# A nanobody on the helices and loops of a Streptosporangium carrier domain

The surface covered by this nanobody lay on a carrier domain-containing protein from Streptosporangium. It comprised a helix bearing both hydrophobic and acidic side chains, the loops on either side, and parts of neighbouring helices. All structures and binding outcomes described here were predicted by computer, and none was measured.

Target sequence: MTEPLAIGIAGMISTACEGRLTPEEILGSDISLSALGVTSLAVLRLIDAVEERFDVLLDLGGSAAYLDSFPLLVGHVDATLASRVVVVEIARSR

Starting nanobody: QVQLQESGGGLVQAGSSLRLACAATGSDFIIFGMGWYRQAPGKQRGMVAIIKSTGSTKYADSVKGRFTISRDNAKNTVYLQMNSLKPEDTATYYCHARAVLIGSLTMDFNTYWGQGTQVTVSS

Folding the sequences together gives this model.
């Protein structure tokens, strides 16, 4: 379930960096995006791409530290998508 | 810090129009998204419209076709044109900005809010 999402987001990161990192490099890495050389400007492009692709708004009002971690970013997007479905399901069962 | 100043609220009759404006000021930040949220008494604050620096827009379903968000990039000002107003549009409208600190080596992203402007739509 999260594997296709992770591949999609890695592609979006690669595009946001103008191809300086490949999706394979992102998927295979366990260091932060900033340590990989992803700039704040690339992250701006990434936020726009993710929100447009998935029709969501990423939470920037709390801690934004998840934007610097590929697995946390994937997890945040996955949770955001799941919460829309979960909210509807909870309302029906009550 | 980013400062947001709303204007253009008021009391109008149903079917009327209003135009809200929000000017953003601040140094050392890139503002990459601006928009409007609203809160009626007894309800949670909800998104109304957002415009990104790319020009991309997103609207709440309840306002699609009636409200139009636009941005003057040179002035860091966002506008919300509200047409065909309904009593259920009555709320405090808050300007909202998404920004990142210039020159930061960290992912220093945050959101900012205006003080709010009241819109009241009578039947």
């Amino acid at each position: 379930m999260t594997e296709p999402l992770a591949i999609g987001i890695a592609g979006m990161i690669s595009t946001a960096c103008e191809g300086r990192l490949t999706p394979e490099e992102i998927l295979g890495s366990d260091i932060s995006l900033s340590a990989l050389g992803v700039t704040s400007l690339a992250v701006l492009r990434l936020i726009d791409a993710v929100e447009e692709r998935f029709d969501v708004l990423l939470d920037l009002g709390g801690s934004a530290a998840y934007l610097d971690s590929f697995p946390l970013l994937v997890g945040h997007v996955d949770a955001t998508l799941a919460s829309r479905v979960v909210v509807v399901e909870i309302a029906r069962s009550r | 810090q980013v400062q947001l100043q709303e204007s253009g609220g008021g009391l109008v009759q149903a079917g009327s129009s209003l135009r809200l404006a929000c000017a953003a000021t601040g140094s050392d930040f890139i503002i990459f998204g601006m928009g409007w949220y609203r809160q009626a008494p007894g309800k949670q604050r909800g998104m109304v419209a957002i415009i990104k620096s790319t020009g991309s827009t997103k609207y709440a379903d309840s306002v699609k076709g009636r409200f139009t968000i636009s941005r003057d990039n040179a002035k860091n000002t966002v506008y919300l044109q509200m047409n065909s107003l309904k009593p259920e549009d009555t709320a405090t409208y808050y300007c909202h900005a998404r920004a990142v600190l210039i020159g930061s080596l960290t992912m220093d992203f945050n959101t900012y809010w205006g003080q709010g402007t009241q819109v009241t739509v009578s039947s």

Residues are numbered sequentially along each chain, without an antibody numbering scheme. At the start, the binder's Phe32 (CDR1), Met107 and Phe109 (CDR3) covered a hydrophobic patch that included the target's Val43, Leu44, Ile47, Leu60 and Leu67. The binder's Lys52 and Lys58 (CDR2) and Arg98 (CDR3) formed salt bridges along an acidic edge made of the target's Asp48, Glu51 and Asp55. A script chose the changes, and each candidate was made from the running best.

## The hydrophobic patch around the target's Val43

The first candidate, F29L/L105P/M107F, was predicted to stabilize the complex with the target. Met107 had rested against the target's Ser34, Val43 and Asp68. Phe107 kept these partners and also reached Leu33, Val38, Thr39, Ser40 and Leu67, suggesting that a broad, rigid ring filled the site more fully than a slender chain. Position 29 made no lasting contact and position 105 only grazed the target's Ser34, before and after, although neither change was tested alone. Despite losing the salt bridge from Lys52 to the target's Asp48, this candidate became the running best.

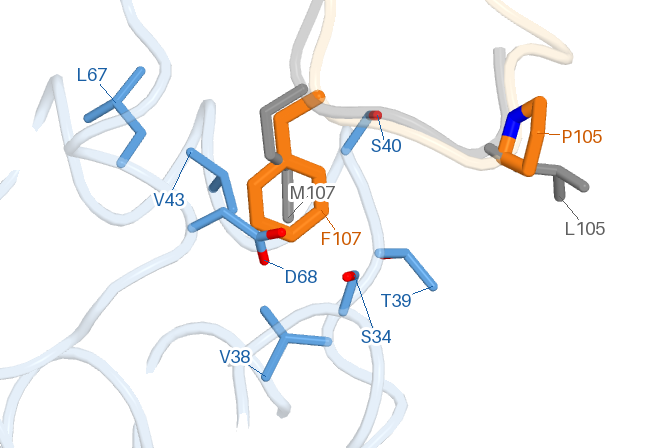
M107F and L105P with target residues including Ser34, Val43, Leu67 and Asp68; in the close-ups, old side chains are gray, new ones orange and target residues blue. Dashes in these pictures mark polar contacts in a single prediction; the discussion ignores those that don't recur across predictions.

Against the running best, F32W/F109L lost heavily on predicted affinity. Phe32 had lain against the target's Leu44 and Leu60, and Phe109 against Val43, Leu44, Ile47 and Leu67. The candidate could not be placed reliably, so its contacts were unknown. Both replacements were hydrophobic, which pointed to shape: tryptophan may have been too bulky, or leucine too small to substitute for a flat ring.

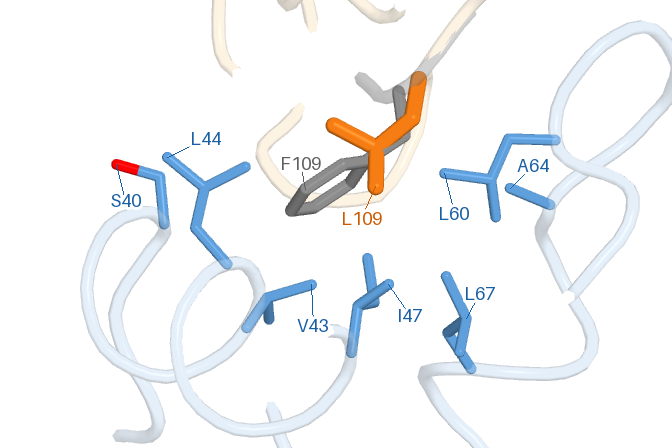
F109L beside the target's Val43, Leu44, Ile47 and Leu67.

Following F107H/F109E, the target was expected to be bound far worse than by the running best. No credible binding mode emerged. The changes put a smaller, polar ring and a carboxylate where phenylalanines had covered the target's Val43 and Leu67. Burying such groups against hydrocarbon costs hydration without supplying replacement partners, a plausible cause of the loss.

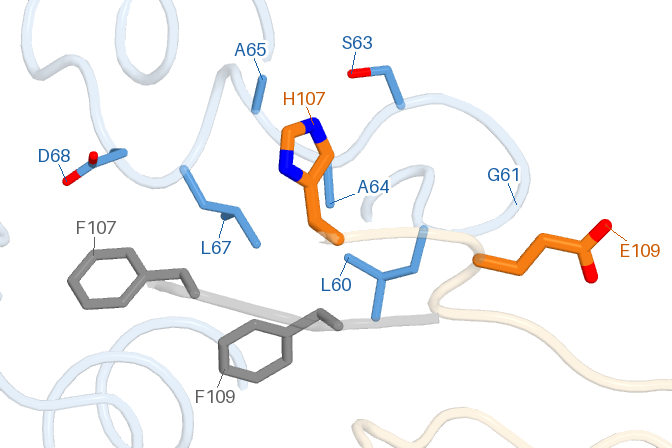
F107H/F109E overlaid on the earlier design's pose, near the target's Leu60, Ala64, Leu67 and Asp68.

For S104N/F109R, computed affinity fell sharply, and the binder's position was again uncertain. Ser104 had only brushed the target's Ser40, making the loss of Phe109 the likelier cause. Although the target had acidic residues nearby, the immediate partners of this ring were aliphatic and offered nothing to balance an arginine's charge.

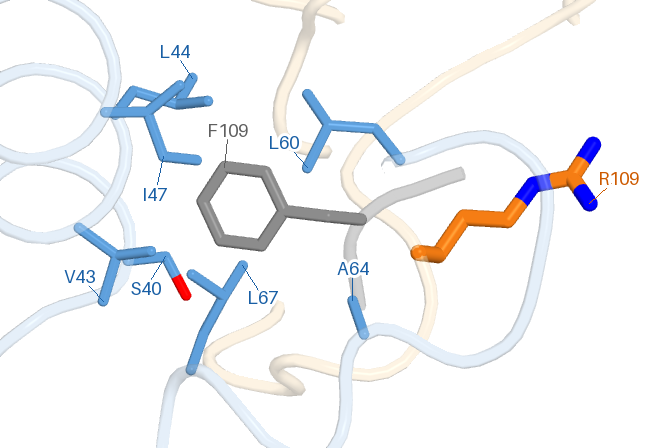
F109R among the target's Val43, Leu44, Ile47 and Leu67.

## The rim at the target's Ser40 and Leu60, and the patch within

Following I102L/N110S, the binder was predicted to hold the target more tightly. In CDR3, Ile102 had made no persistent contact, whereas Leu102 settled against the target's Ser40 and Leu41. Moving the branch point one carbon outward may have let the side chain meet the helix. Ser110, like the asparagine before it, only skimmed the target's Leu60. Both changes were carried forward.

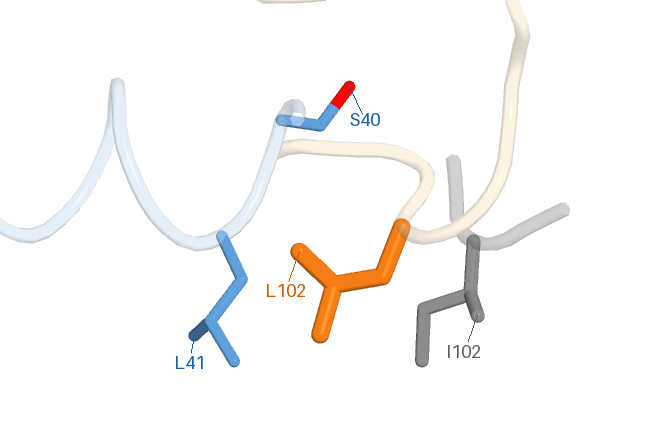
I102L next to the target's Ser40 and Leu41.

The modelled outcome of F32Y/F107L/F109Y/S110M was a greatly destabilized complex, with no dependable pose. Ser110 had been marginal, but the other changes altered all the phenylalanines on the hydrophobic patch. The tyrosines would bring hydroxyl groups toward the target's Leu44, while leucine would offer less surface to the site around Val43. Their separate effects could not be distinguished.

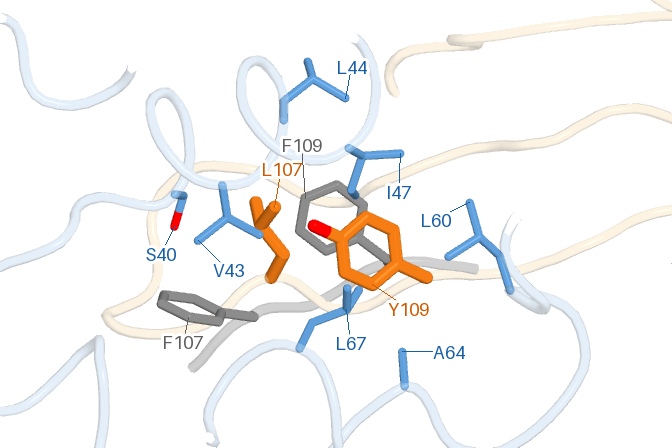
F107L and F109Y with the target's Ser40, Val43, Leu44, Ile47 and Leu67.

Against the running best, I30F/T57I/L101N/T111A won on predicted affinity. In CDR1, Phe30 reached the target's Leu44, with which Ile30 had made no steady contact. Thr111 had packed against the target's Leu60 and Gly61; Ala111 retained Leu60 and formed a backbone-to-backbone hydrogen bond with it, perhaps because a smaller side chain let the chains approach. Position 57 remained out of contact, Asn101 gave up a faint touch on the target's Ser40, and Leu102 lost Leu41. The new ring and the hydrogen bond were both plausible contributors, and the whole set entered the running best.

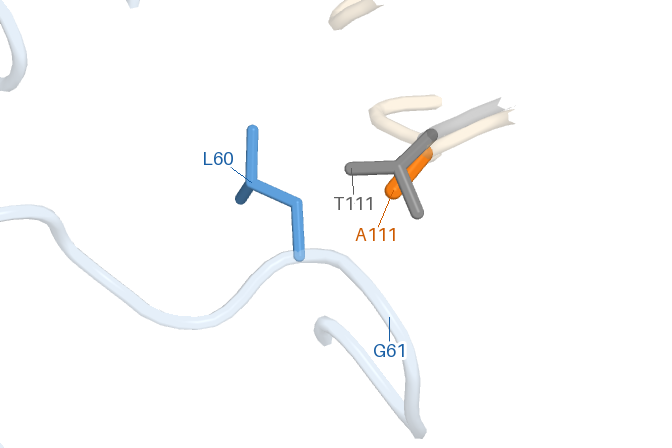
T111A alongside the target's Leu60 and Gly61.

Following R98Y/S104N/F107K/F109L, binding was expected to be much poorer than with the running best. Arg98 had formed a salt bridge to the target's Glu51, hydrogen-bonded to the backbone of Leu58 and leaned on Leu60. Tyrosine could not supply its charge, and the rings at 107 and 109 were removed at the same time, along with the peripheral Ser104. No trustworthy pose remained to show which loss mattered most.

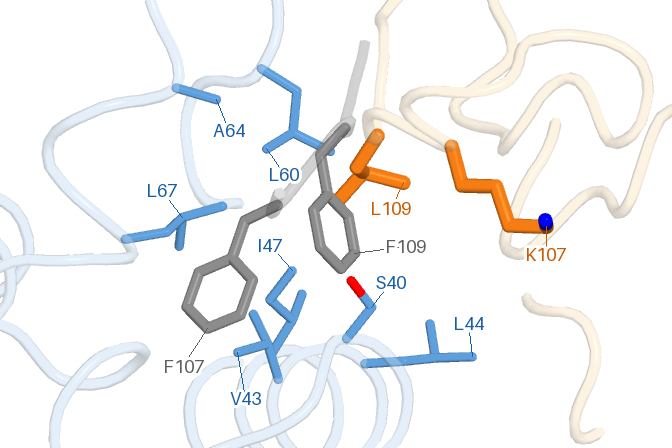
F107K and F109L superimposed on the earlier design's pose, with the target's Val43, Leu44, Ile47 and Leu67.

For D28S/A99T/T106E, predicted affinity stayed about level, and the running best was retained. Positions 28 and 99 had no stable contact in either form. Glu106 preserved the hydrogen bond that Thr106 had made to the target's Ser40, understandably, since it came from the binder's backbone. Packing between the framework's Met47 and the target's Leu57 disappeared without evident cost.

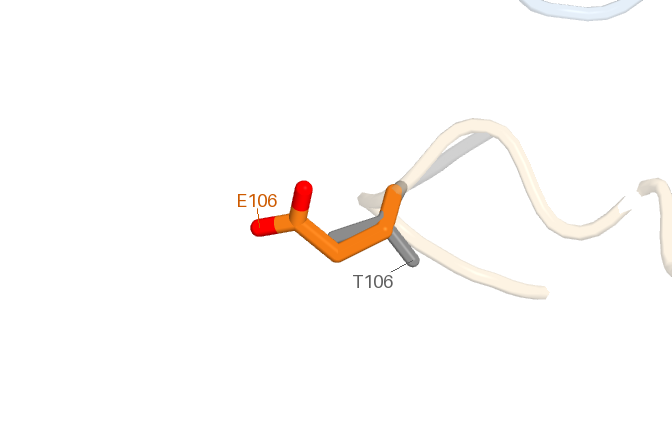
T106E, with no target residue near enough to be drawn.

## The acidic edge and the adjoining CDR3 contacts

Following S56R/K58Y/R98Y/F107R, the binder was computed to bind far less tightly. In a shifted pose, Arg56 exchanged serine's hydrogen bond to the target's Glu52 for a salt bridge with Asp55 and a bond to the Glu51 backbone. Tyr58 lost lysine's bridge to the target's Asp55 but engaged Val56 and Leu57. Tyr98 kept only the packing against the target's Leu60, Arg107 traded broad packing for a salt bridge with Asp68, and Ala111 lost its hold on Leu60. The new ion pairs, even with added contacts elsewhere, apparently could not repay what had been surrendered.

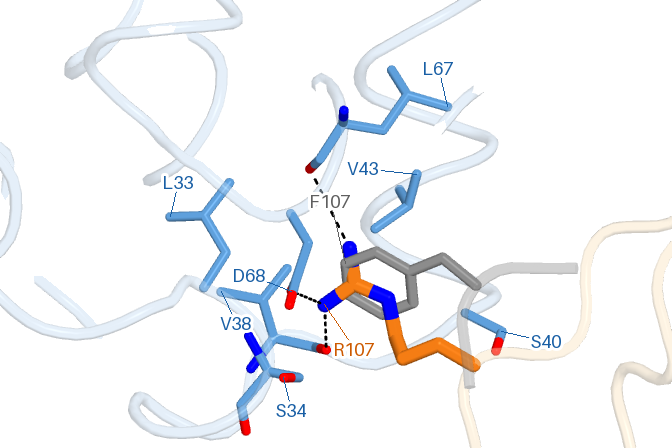
F107R amid the target's Leu33, Ser34, Val43, Leu67 and Asp68.

T54I/R98V/F107R/A111P was predicted to destabilize the complex severely, and it yielded no convincing pose. Thr54 had scarcely met the target's Asp48, but the other positions were closely engaged. Valine lacked the reach and charge to pair with the target's Glu51, and arginine again displaced the ring at 107. Proline, which restricts the backbone and has no amide hydrogen, might also have disturbed the bond to the target's Leu60.

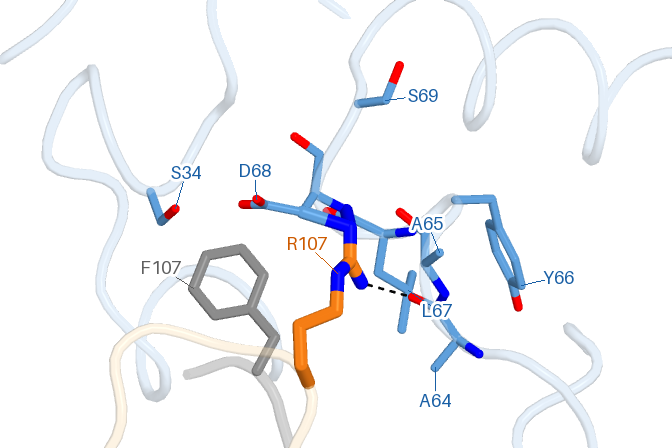
F107R near the target's Ser34, Tyr66, Leu67 and Asp68.

Against the running best, S53D/T106E roughly tied on predicted affinity and was not adopted. Position 53 in CDR2 made no regular contact as either serine or aspartate, and Glu106 again kept the backbone hydrogen bond to the target's Ser40. Added negative charge thus seemed tolerable where side chains did not engage this acidic target.

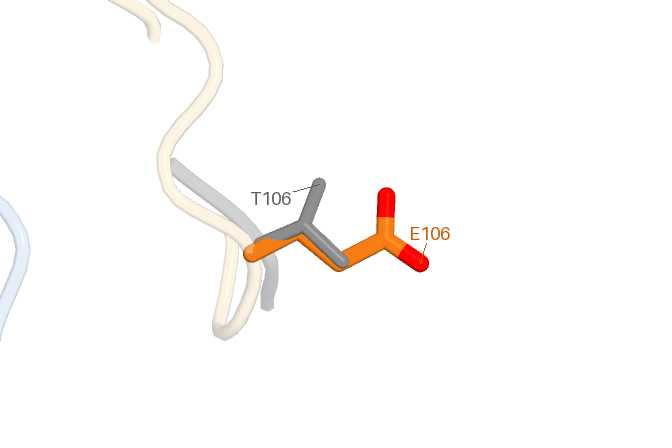
T106E, shown without target residues because none lay close enough.

Following F32L/R98D/F109Y/S110F, the target was expected to be bound much worse, and the arrangement of the complex was unresolved. Aspartate at 98 would have replaced attraction to the target's Glu51 with repulsion. The other changes removed a ring from the target's Leu44 and Leu60, added a hydroxyl near Val43 and Ile47, and enlarged a residue that had hardly touched Leu60. Any of these could have contributed.

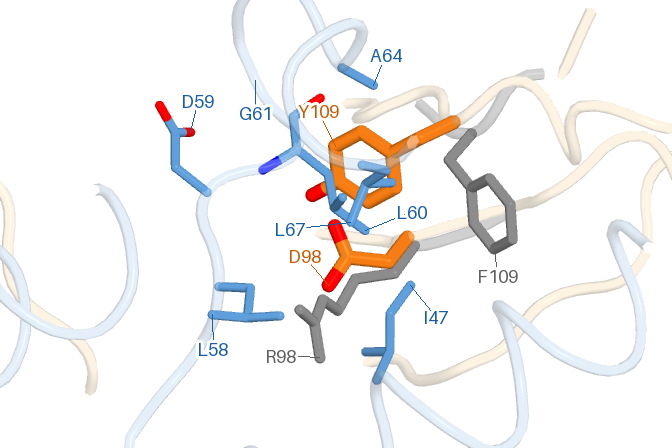
F109Y and R98D laid onto the earlier design's pose, with the target's Ile47, Leu58, Leu60 and Leu67.

## The site between the target's Ser34 and Leu67

For F107Y/F109Y/S110T, modelled affinity fell, though less steeply than for the preceding candidate. The tyrosines kept nearly all the packing of the phenylalanines and added hydrogen bonds to the target's backbone, Tyr107 at Ser34 and Val38, and Tyr109 at Ser40 and Leu44. Thr110 remained marginal. The contacts alone did not explain the decline; possibly the new bonds failed to repay the cost of stripping water from the hydroxyls.

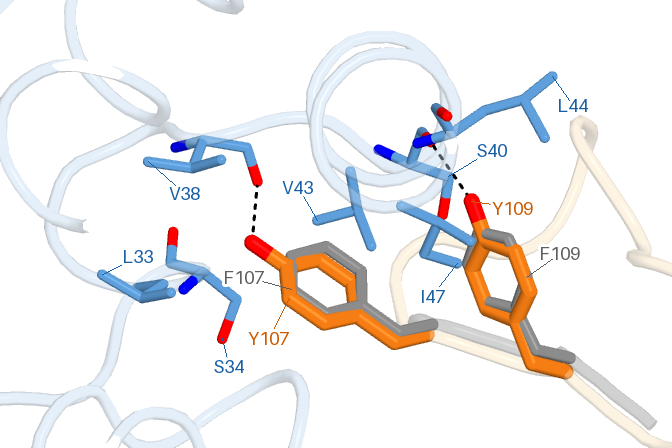
F107Y and F109Y against the target's Ser34, Val38, Ser40, Val43 and Leu44.

Following T54N/F107S/A111N, the binder was predicted to grip the target far less tightly. Ser107 merely grazed the target's Ser40 and Val43, probably leaving most of the ring's site empty. Asn111 still packed against the target's Leu60 but lost the backbone bond, while position 54 stayed barely in touch with Asp48. Ser56 also lost its bond to the target's Glu52. Gains from Leu102 to the target's Leu41 and from the Ser104 backbone to Ser40 did not appear to compensate.

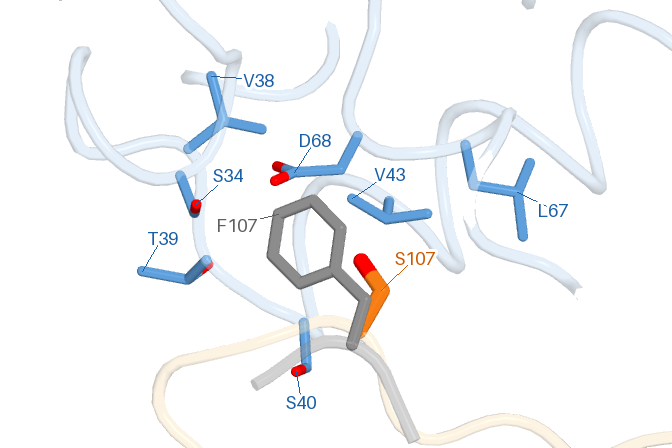
F107S with the target's Ser34, Ser40, Val43, Leu67 and Asp68.

The computed outcome of I50W/K52Y/R98K/F107M was a much less stable complex, with the binder shifted. Met107 reverted to the narrow contact with the target's Ser34, Val43 and Asp68. Lys98 retained the target's Glu51 and Leu60 but missed the Leu58 backbone, suggesting that arginine's guanidinium group offered more than charge. Tyr52 packed against the target's Asp48 and Glu52 in place of lysine's salt bridge to Glu51, and Trp50 lost isoleucine's light touch on Leu57.

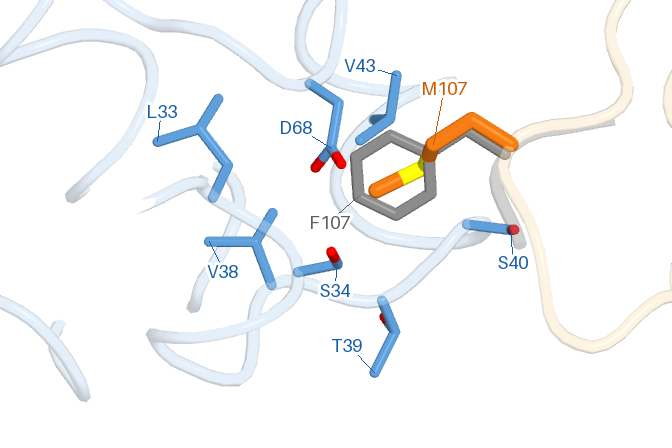
F107M beside the target's Ser34, Val43 and Asp68.

## The interface as a whole

The best design overall was the seventh candidate, which had accumulated F29L/I30F/T57I/L101N/I102L/L105P/M107F/N110S/T111A. It was predicted to bind far better than the starting nanobody, although confidence in its modelled interface was only moderate.

Final nanobody: QVQLQESGGGLVQAGSSLRLACAATGSDLFIFGMGWYRQAPGKQRGMVAIIKSTGSIKYADSVKGRFTISRDNAKNTVYLQMNSLKPEDTATYYCHARAVNLGSPTFDFSAYWGQGTQVTVSS

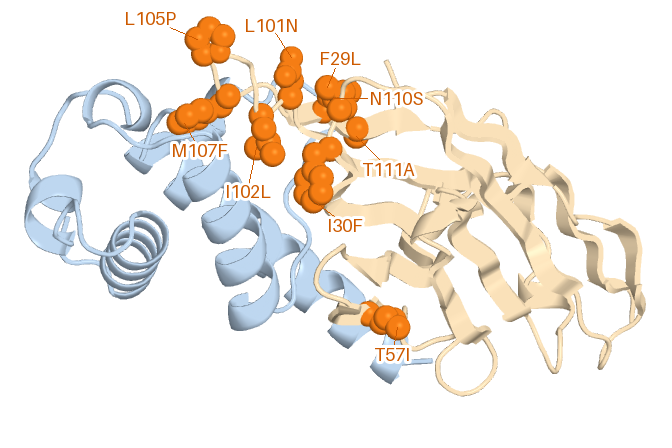
The whole final complex, with the target pale blue, the binder pale orange and the side chains that differ from the start as orange spheres.

The predictions favored phenylalanines at binder positions 107 and 109 over the target's Val43 and Leu67, with those at 30 and 32 against Leu44. Along the acidic edge they favored keeping Arg98 and Lys52 for the target's Glu51, Ser56 for Glu52 and Lys58 for Asp55. At the rim they favored Leu102 against the target's Ser40 and a small Ala111 whose backbone could meet Leu60. Position 106 worked through its backbone and accepted either threonine or glutamate.

Because changes always came in groups, these assignments remained inferences. Even so, every candidate that replaced Phe32, Arg98, Phe107 or Phe109 was predicted to bind worse. The predictions argued against putting charges, hydroxyls or smaller side chains on the hydrophobic patch, even where new polar bonds formed, and against giving up the arginine that linked the patch to the acidic edge.